# Nanobody design review: bacterial ribonuclease P protein component

The target is the protein component of bacterial ribonuclease P.

Target sequence: MLPKENRLQSRDFKIVYKQGKKYRGKYGMLIVTRNNTEQESRIGFVVSKKIGNAVMRHRMTRILREICRDIFKNREKEKGFKCIYVAFEYCNSSLVLRDELSKHFKNAFRDFKKS

Starting nanobody, numbered sequentially along the chain: EVQLVESGGGLVQPGGSLRLSCAASGFTDEGVWYSWVRQAPGKGLEWVATIDGNNDNTDYVDSVQGRFTISRDNAKKSLYLQMNSLRAEDTAVYYCARERLDLDNGPEYSIKRGQGTLVTVSS

A model of the two together, with the target as the first chain:
């Protein structure tokens, strides 16, 4: 499960969505902002109904949450990020989704270091 | 209601160039991004390029990187795809699309496409 401190709060979704930098992959898109004064990084998920039925959507969301928990744990020095992942194509492979998300976060961490 | 109308397709020789246009009724920058997708004969849809409706962030599929450029003009409510160094494998129906994340009635992703414009790259 994704820890509570890493969960994006409802009031922040619109801000991240409107202002964030977008990193597109095959199965979804990562949207990223950063507030340098915050100590925690947070992520929220939007899983498209196009993915499939509720079982398929919950399965993919669970995989994505596990991946993001691991990414935030391994990158504790990368603080203050607020993110949304929008999933719009089904994938049930943790390996494939992890590769996509890891590349997105690597690019985002690099891009926001220079601001 | 959003309507999207593509134009600028045609027959072009390998190595040639073509510029696609997309007129978007109800064009808005808030919370949207625009993409070109294509469908080659007998194949599924392939994403080609995306531009953020709120800023200049762009992204491209690897096979067109360095050859294609997506752009937009808010004043003309238009989206463009400049295609250079065209190859036979670029032959497809090209669609412009508007993508949106709706947060007001429960988070939902949506996409609208136009009717498409045919690009044929052949000797």
């Amino acid at each position: 499960m994704l820890p509570k401190e890493n969960r994006l709060q409802s009031r922040d979704f619109k801000i991240v969505y409107k202002q964030g930098k977008k990193y597109r992959g095959k199965y979804g898109m990562l949207i990223v902002t950063r507030n340098n004064t915050e100590q925690e990084s947070r992520i929220g998920f939007v899983v498209s109904k196009k993915i499939g039925n509720a079982v398929m959507r919950h399965r993919m969301t669970r995989i994505l949450r596990e991946i993001c928990r691991d990414i935030f744990k391994n990158r504790e020095k990368e603080k203050g990020f607020k993110c949304i992942y929008v999933a719009f194509e089904y994938c049930n492979s943790s390996l494939v989704l992890r590769d996509e998300l890891s590349k997105h976060f690597k690019n985002a961490f690099r891009d926001f270091k220079k601001s | 209601e959003v309507q999207l109308v593509e134009s600028g397709g045609g027959l072009v020789q390998p190595g040639g160039s073509l510029r696609l246009s997309c007129a978007a009724s109800g064009f808005t920058d808030e919370g949207v991004w625009y993409s070109w997708v294509r469908q080659a004969p007998g194949k599924g849809l392939e994403w080609v390029a995306t531009i953020d409706g709120n800023n200049d962030n762009t992204d491209y599929v690897d096979s067109v990187q360095g050859r294609f450029t997506i752009s937009r003009d808010n004043a003309k409510k238009s989206l463009y795809l400049q295609m250079n160094s065209l190859r036979a494998e670029d032959t497809a129906v090209y669609y412009c699309a508007r993508e949106r994340l709706d947060l007001d009635n429960g988070p939902e992703y949506s996409i609208k496409r136009g009717q498409g414009t045919l690009v044929t790259v052949s000797s």

Every structure and binding effect described here is a computer prediction, not a measurement.

## 1. E99I

Binder E99, in CDR3, forms a salt bridge with target R24. Replacing it with isoleucine is predicted to be damaging, so the starting design remains the incumbent. No reliable binding pose emerges, plausibly because a hydrocarbon side chain leaves the arginine without its counter-charge.

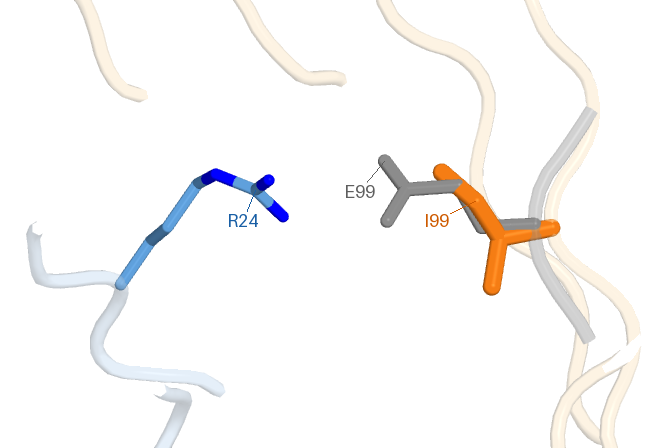
E99I laid onto the earlier pose beside target R24, with the old side chain gray, the new one orange and target residues blue. Here and below, any dashes link polar atoms that lie close in one sampled model; the description keeps to bonds found in a majority of the models.

## 2. R100Y

R100 in CDR3 only grazes target Y17. Tyrosine here is expected to help greatly, and this design becomes the incumbent.

Y100 also makes only glancing contact, so the benefit may come indirectly, through loop shape. Binder D59 gains packing against target R24, E108 a hydrogen bond to the target K49 backbone, and I111 contact with target K50. Binder E30 loses its salt bridge to target K18, and L103 its packing against target F13.

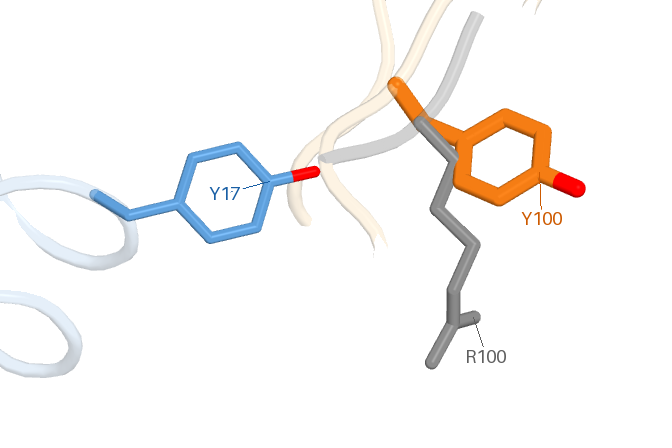
R100Y beside target Y17.

## 3. Y109E

Y109 in CDR3 lies against target S48, K50, V86 and F88. Glutamate is predicted to be severely damaging and is not kept. The complex has no dependable pose, suggesting that a charge suited to the lysine cannot replace a ring covering the nonpolar residues.

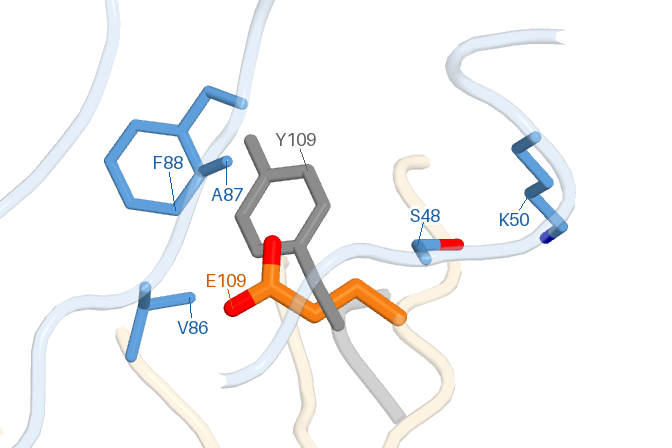
Y109E with target S48, K50, V86 and F88.

## 4. Y109L

The same binder tyrosine, resting on the patch around target V86 and F88, becomes leucine. This is expected to hurt badly, and Y109 stays. The pose is again uncertain. Hydrophobicity alone seems insufficient, and the patch probably needs tyrosine's reach and flat face.

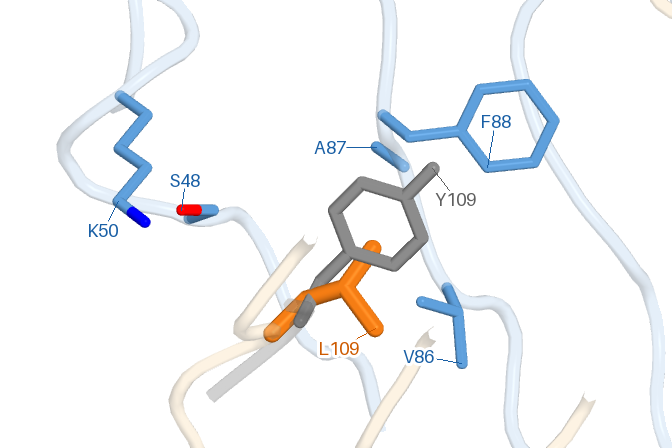
Y109L with target S48, K50, V86 and F88.

## 5. L103F and I111F

Two CDR3 residues become phenylalanine: L103, which touches target K14 and Y17, and I111, which touches target K50. The pair is predicted to be highly advantageous and joins Y100 in the new incumbent.

F103 keeps the leucine's partners and adds target F13, whereas F111 makes no lasting contact. Hydrogen bonds from binder G31 to target Y17 and from binder E108 to target K49 disappear. Aromatic packing by F103 is a plausible explanation, but the two replacements are not tested separately.

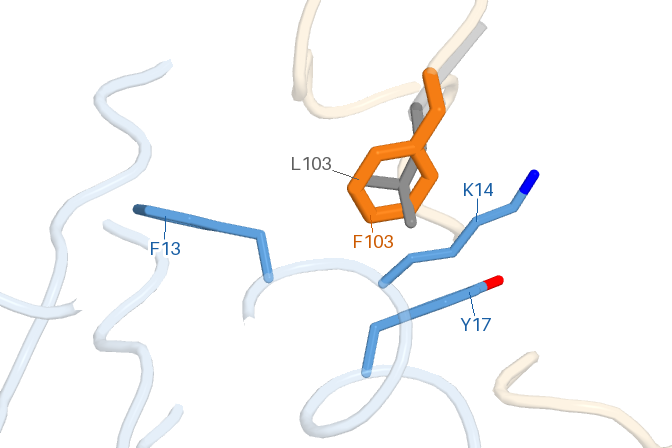
L103F with target F13, K14 and Y17.

## 6. D59L and F103E

D59 in CDR2 lies against target R24 and hydrogen-bonds to its backbone, while binder F103 covers target F13, K14 and Y17. Together, D59L and F103E are expected to hurt greatly, so the incumbent stands.

L59 meets target K22 instead. E103 gains a salt bridge to target K14 and a hydrogen bond to Y17, but leaves F13. Binder W47 and T50 lose packing against target G25 and R24, respectively. The new polar contacts apparently cannot repay these losses, though either replacement could be responsible.

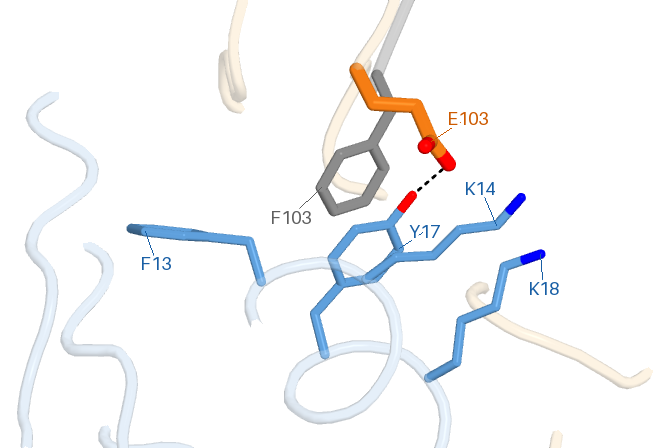
F103E with target F13, K14, Y17 and K18.

## 7. S35Q

S35 in CDR1 hydrogen-bonds to target R24. Glutamine is predicted to be very damaging and is dropped. No convincing pose remains, perhaps because the longer side chain crowds the space the arginine occupies.

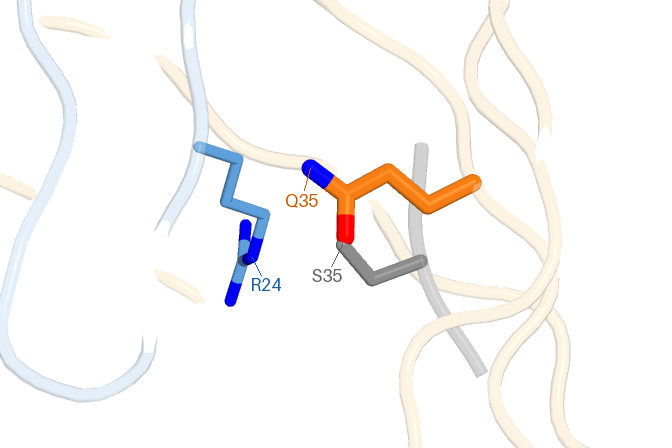
S35Q beside target R24.

## 8. N54D and N105G

N54 in CDR2 hydrogen-bonds to the backbone of target K18, and N105 in CDR3 has no stable partner. Changing them to aspartate and glycine is expected to hurt, and neither is kept.

D54 trades the backbone bond for a salt bridge with target K22, while binder G31 regains its bond to target Y17. The cost could lie in losing asparagine's hydrogen-bond donor, or in glycine loosening CDR3.

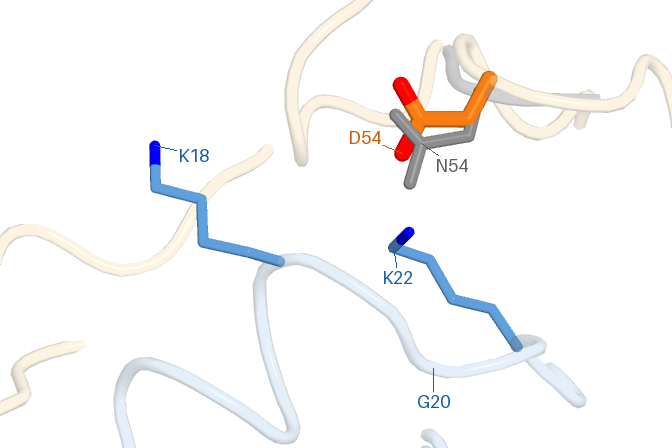
N54D with target K18, G20 and K22.

## 9. L101P and F103Y

In CDR3, L101 sits against target Y17, V46 and V86, and F103 against target F13, K14 and Y17. The design carrying L101P and F103Y is predicted to be severely damaging, leaving the incumbent in place. It cannot be positioned with confidence. Proline may distort the loop and remove nonpolar packing, or the added hydroxyl may fit poorly.

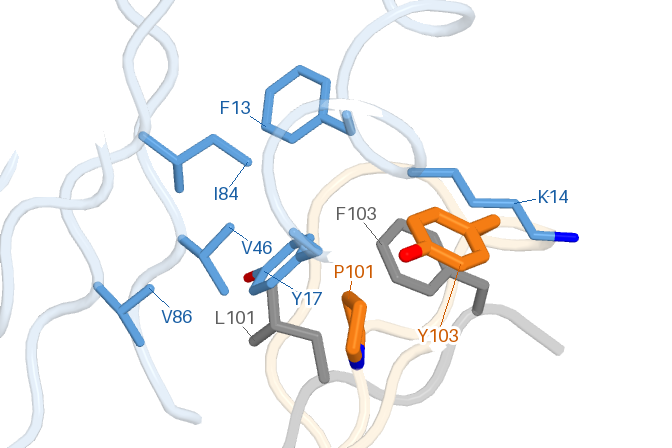
L101P and F103Y with target F13, K14, Y17, V46 and V86.

## 10. D52E

D52 in CDR2 rests against target K22 and forms a salt bridge with it. Lengthening it to glutamate is expected to hurt considerably, so aspartate stays.

The salt bridge survives, but binder W47, T50 and D59 lose contacts at target R24 and G25. Accommodating the extra methylene probably displaces this neighboring part of the interface.

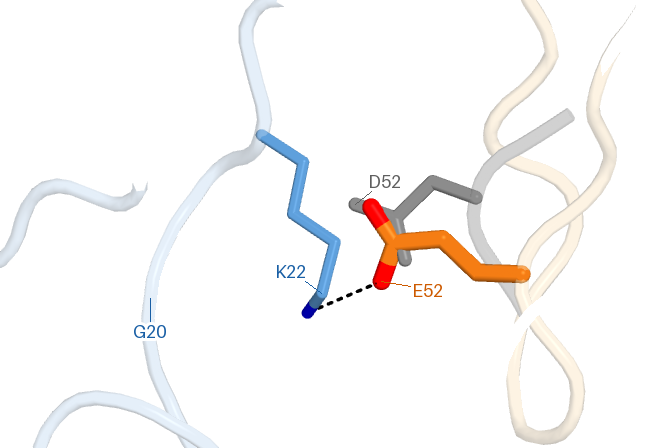
D52E with target G20 and K22.

## 11. T50W

T50 in CDR2 both touches and hydrogen-bonds to target R24. Tryptophan is predicted to be tolerated, with no clear change, and the incumbent keeps threonine.

W50 spreads across target K22, R24 and M29 without the hydrogen bond. Binder D59 loses its hold on target R24, and W47 its contact with target G25. The broader packing may roughly offset these losses.

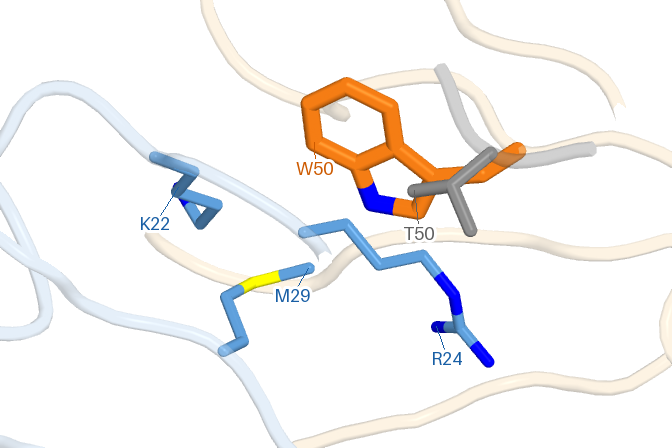
T50W with target K22, R24 and M29.

## 12. N54D and N57D

Two CDR2 asparagines become aspartate: N54, bonded to the target K18 backbone, and N57, which brushes target K21. The combination is predicted to be damaging and is set aside.

D57 forms a salt bridge with target K21, but D54 only skims target K18 and K22, and binder D52 loses packing against K22. Both designs containing N54D lose the backbone bond, hinting that it matters more than added negative charge, although neither isolates it.

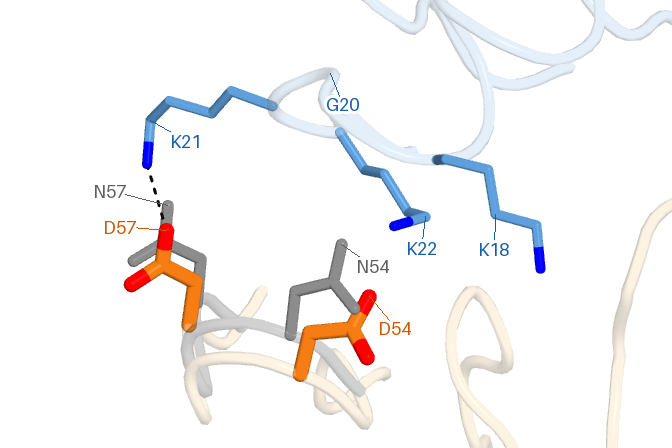
N54D and N57D with target K18, K21 and K22.

## 13. W33L

W33 in CDR1 spans target Y17, K22 and M29. Leucine is expected to hurt greatly, and tryptophan is retained.

L33 still reaches target K22 and M29 but misses Y17. Binder T50 also lets go of target R24, and W47 of target G25. The large ring likely both fills this surface and supports the contacts next to it.

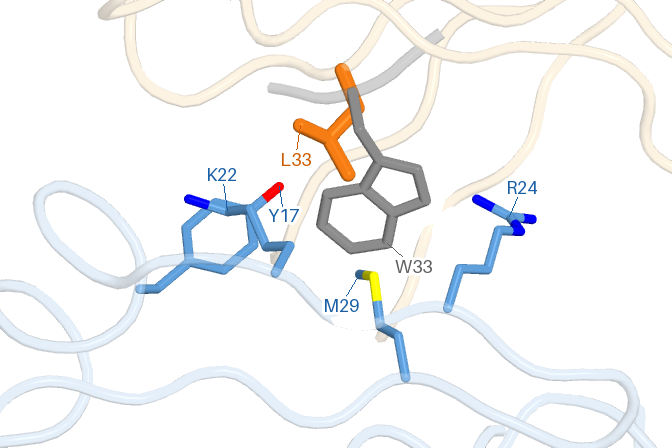
W33L with target Y17, K22, R24 and M29.

## 14. L101I

Binder L101, nestled against target Y17, V46 and V86, becomes its isomer isoleucine. The replacement is predicted to be strongly damaging and is not adopted.

I101 keeps target Y17 and V86 and adds a backbone hydrogen bond to Y17, but misses V46. Binder P107 also comes off target F13. Branching nearer the backbone seems to spoil the fit despite similar hydrophobicity.

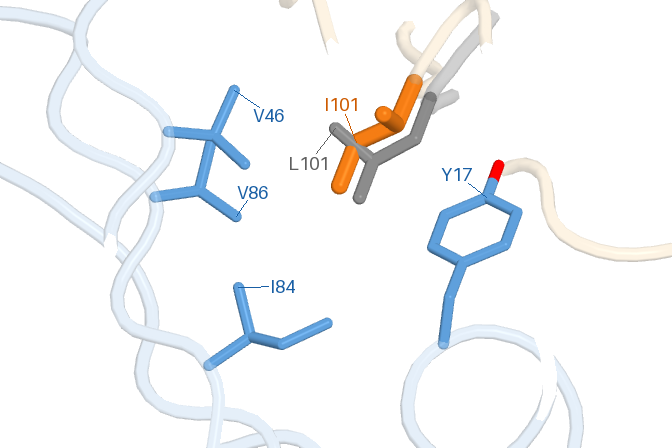
L101I with target Y17, V46, I84 and V86.

## 15. E30D and G31Q

In CDR1, E30 forms a salt bridge with target K18, and the G31 backbone hydrogen-bonds to target K22. Combining E30D with G31Q is expected to hurt, and the incumbent is unchanged.

D30 has no persistent contact. Q31 lies against target Y17 and K18, its backbone bond switching to Y17, while binder N54 loses its bond to target K18. Bulk at position 31 may disturb these polar contacts, but this design cannot separate the two replacements.

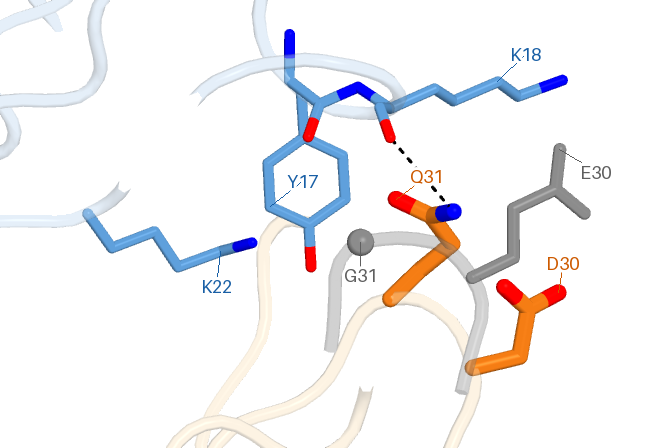
E30D and G31Q with target Y17, K18 and K22.

## 16. G31F

Binder G31, whose backbone bonds to target K22, now changes alone. Phenylalanine is predicted to be damaging, so glycine stays.

Like glutamine, F31 touches target Y17 and K18 and moves its backbone bond to Y17, and binder N54 again loses its hydrogen bond. The repeated pattern suggests that a large side chain here disrupts more than it adds.

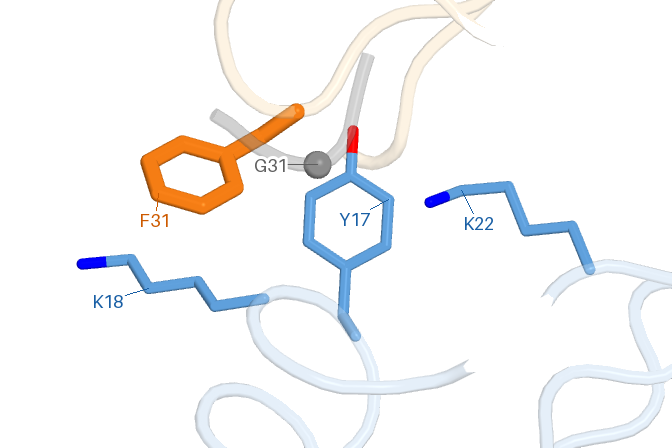
G31F with target Y17, K18 and K22.

## 17. N57Y

N57 in CDR2 has only marginal contact with target K21. Tyrosine is expected to hurt badly and is not carried forward.

The modelled pose shifts, placing Y57 against target V55, while binder T50 loses target R24 and W47 loses target G25. The ring may favor a different placement at the expense of established contacts.

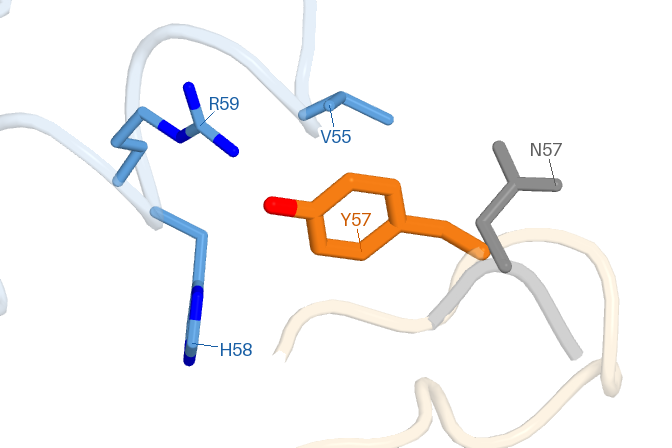
N57Y with target V55, H58 and R59, the old binder laid onto the new pose.

## 18. E30D

Binder E30, the salt-bridge partner of target K18, is shortened to aspartate on its own. This is predicted to be tolerated, making little difference, and the incumbent keeps E30.

D30 preserves the salt bridge and lies against the lysine. Either acid appears to serve, which points to G31Q, alone or in combination, as the likelier problem in design 15.

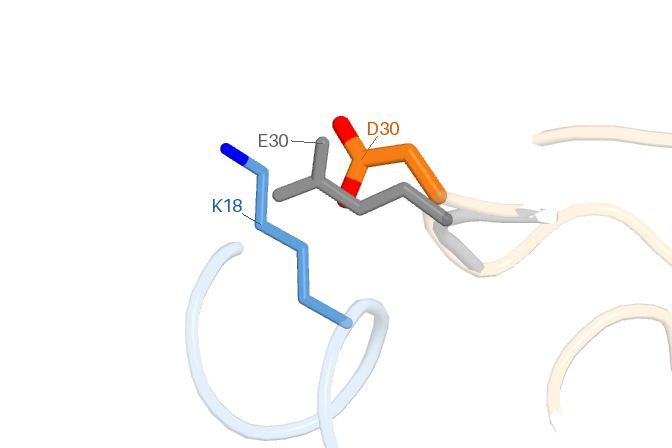
E30D beside target K18.

## 19. Y100D

Binder Y100, in light contact with target Y17, becomes aspartate. The change is predicted to be highly damaging, and tyrosine remains.

D100 touches target Y17 just as lightly, but binder W47, T50 and D59 lose contacts at target R24 and G25. Direct contacts at position 100 do not explain the result. Since tyrosine fares better than residues of either charge, it may help organize CDR3.

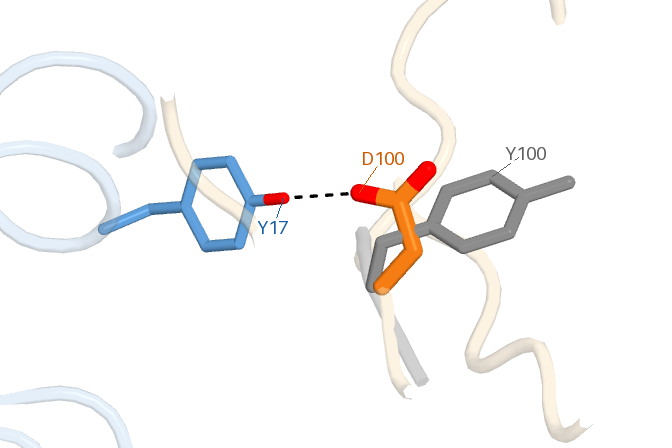
Y100D beside target Y17.

## The final design and what the target wants

The best design overall is design 5, carrying R100Y, L103F and I111F. Together these replacements are predicted to be highly advantageous over the start, and the interface is modelled with confidence.

Final sequence: EVQLVESGGGLVQPGGSLRLSCAASGFTDEGVWYSWVRQAPGKGLEWVATIDGNNDNTDYVDSVQGRFTISRDNAKKSLYLQMNSLRAEDTAVYYCAREYLDFDNGPEYSFKRGQGTLVTVSS

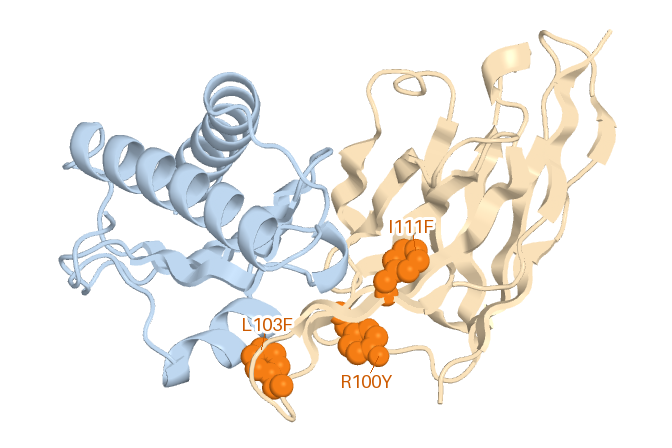
The final complex, with the target pale blue, the binder pale orange and side chains that differ from the start as orange spheres.

The predictions favor closely fitting nonpolar and aromatic side chains in CDR3: leucine at 101 against target Y17, V46 and V86, and tyrosine at 109 over target V86 and F88. Phenylalanine at 103 covers target F13, K14 and Y17, though its benefit is seen only together with binder F111. Tyrosine is preferred at 100 despite scant contact.

Target R24 is best served by an acid at binder position 99 and a small polar residue at 35, supported by binder W47, T50 and D59. Around target K22, the models favor the binder's short D52 and broad W33. Target K18 pairs with either acid at binder position 30, and its backbone with binder N54. Position 50 also accepts tryptophan.

The predictions argue against bulk at binder positions 31, 35 and 57, smaller side chains at 33 and 109, and charge at 100. Even the conservative D52E and L101I are expected to hurt greatly. Although the site is rich in lysines, no design that adds an acid improves predicted binding, so preserving shape and existing hydrogen bonds looks more useful than adding salt bridges.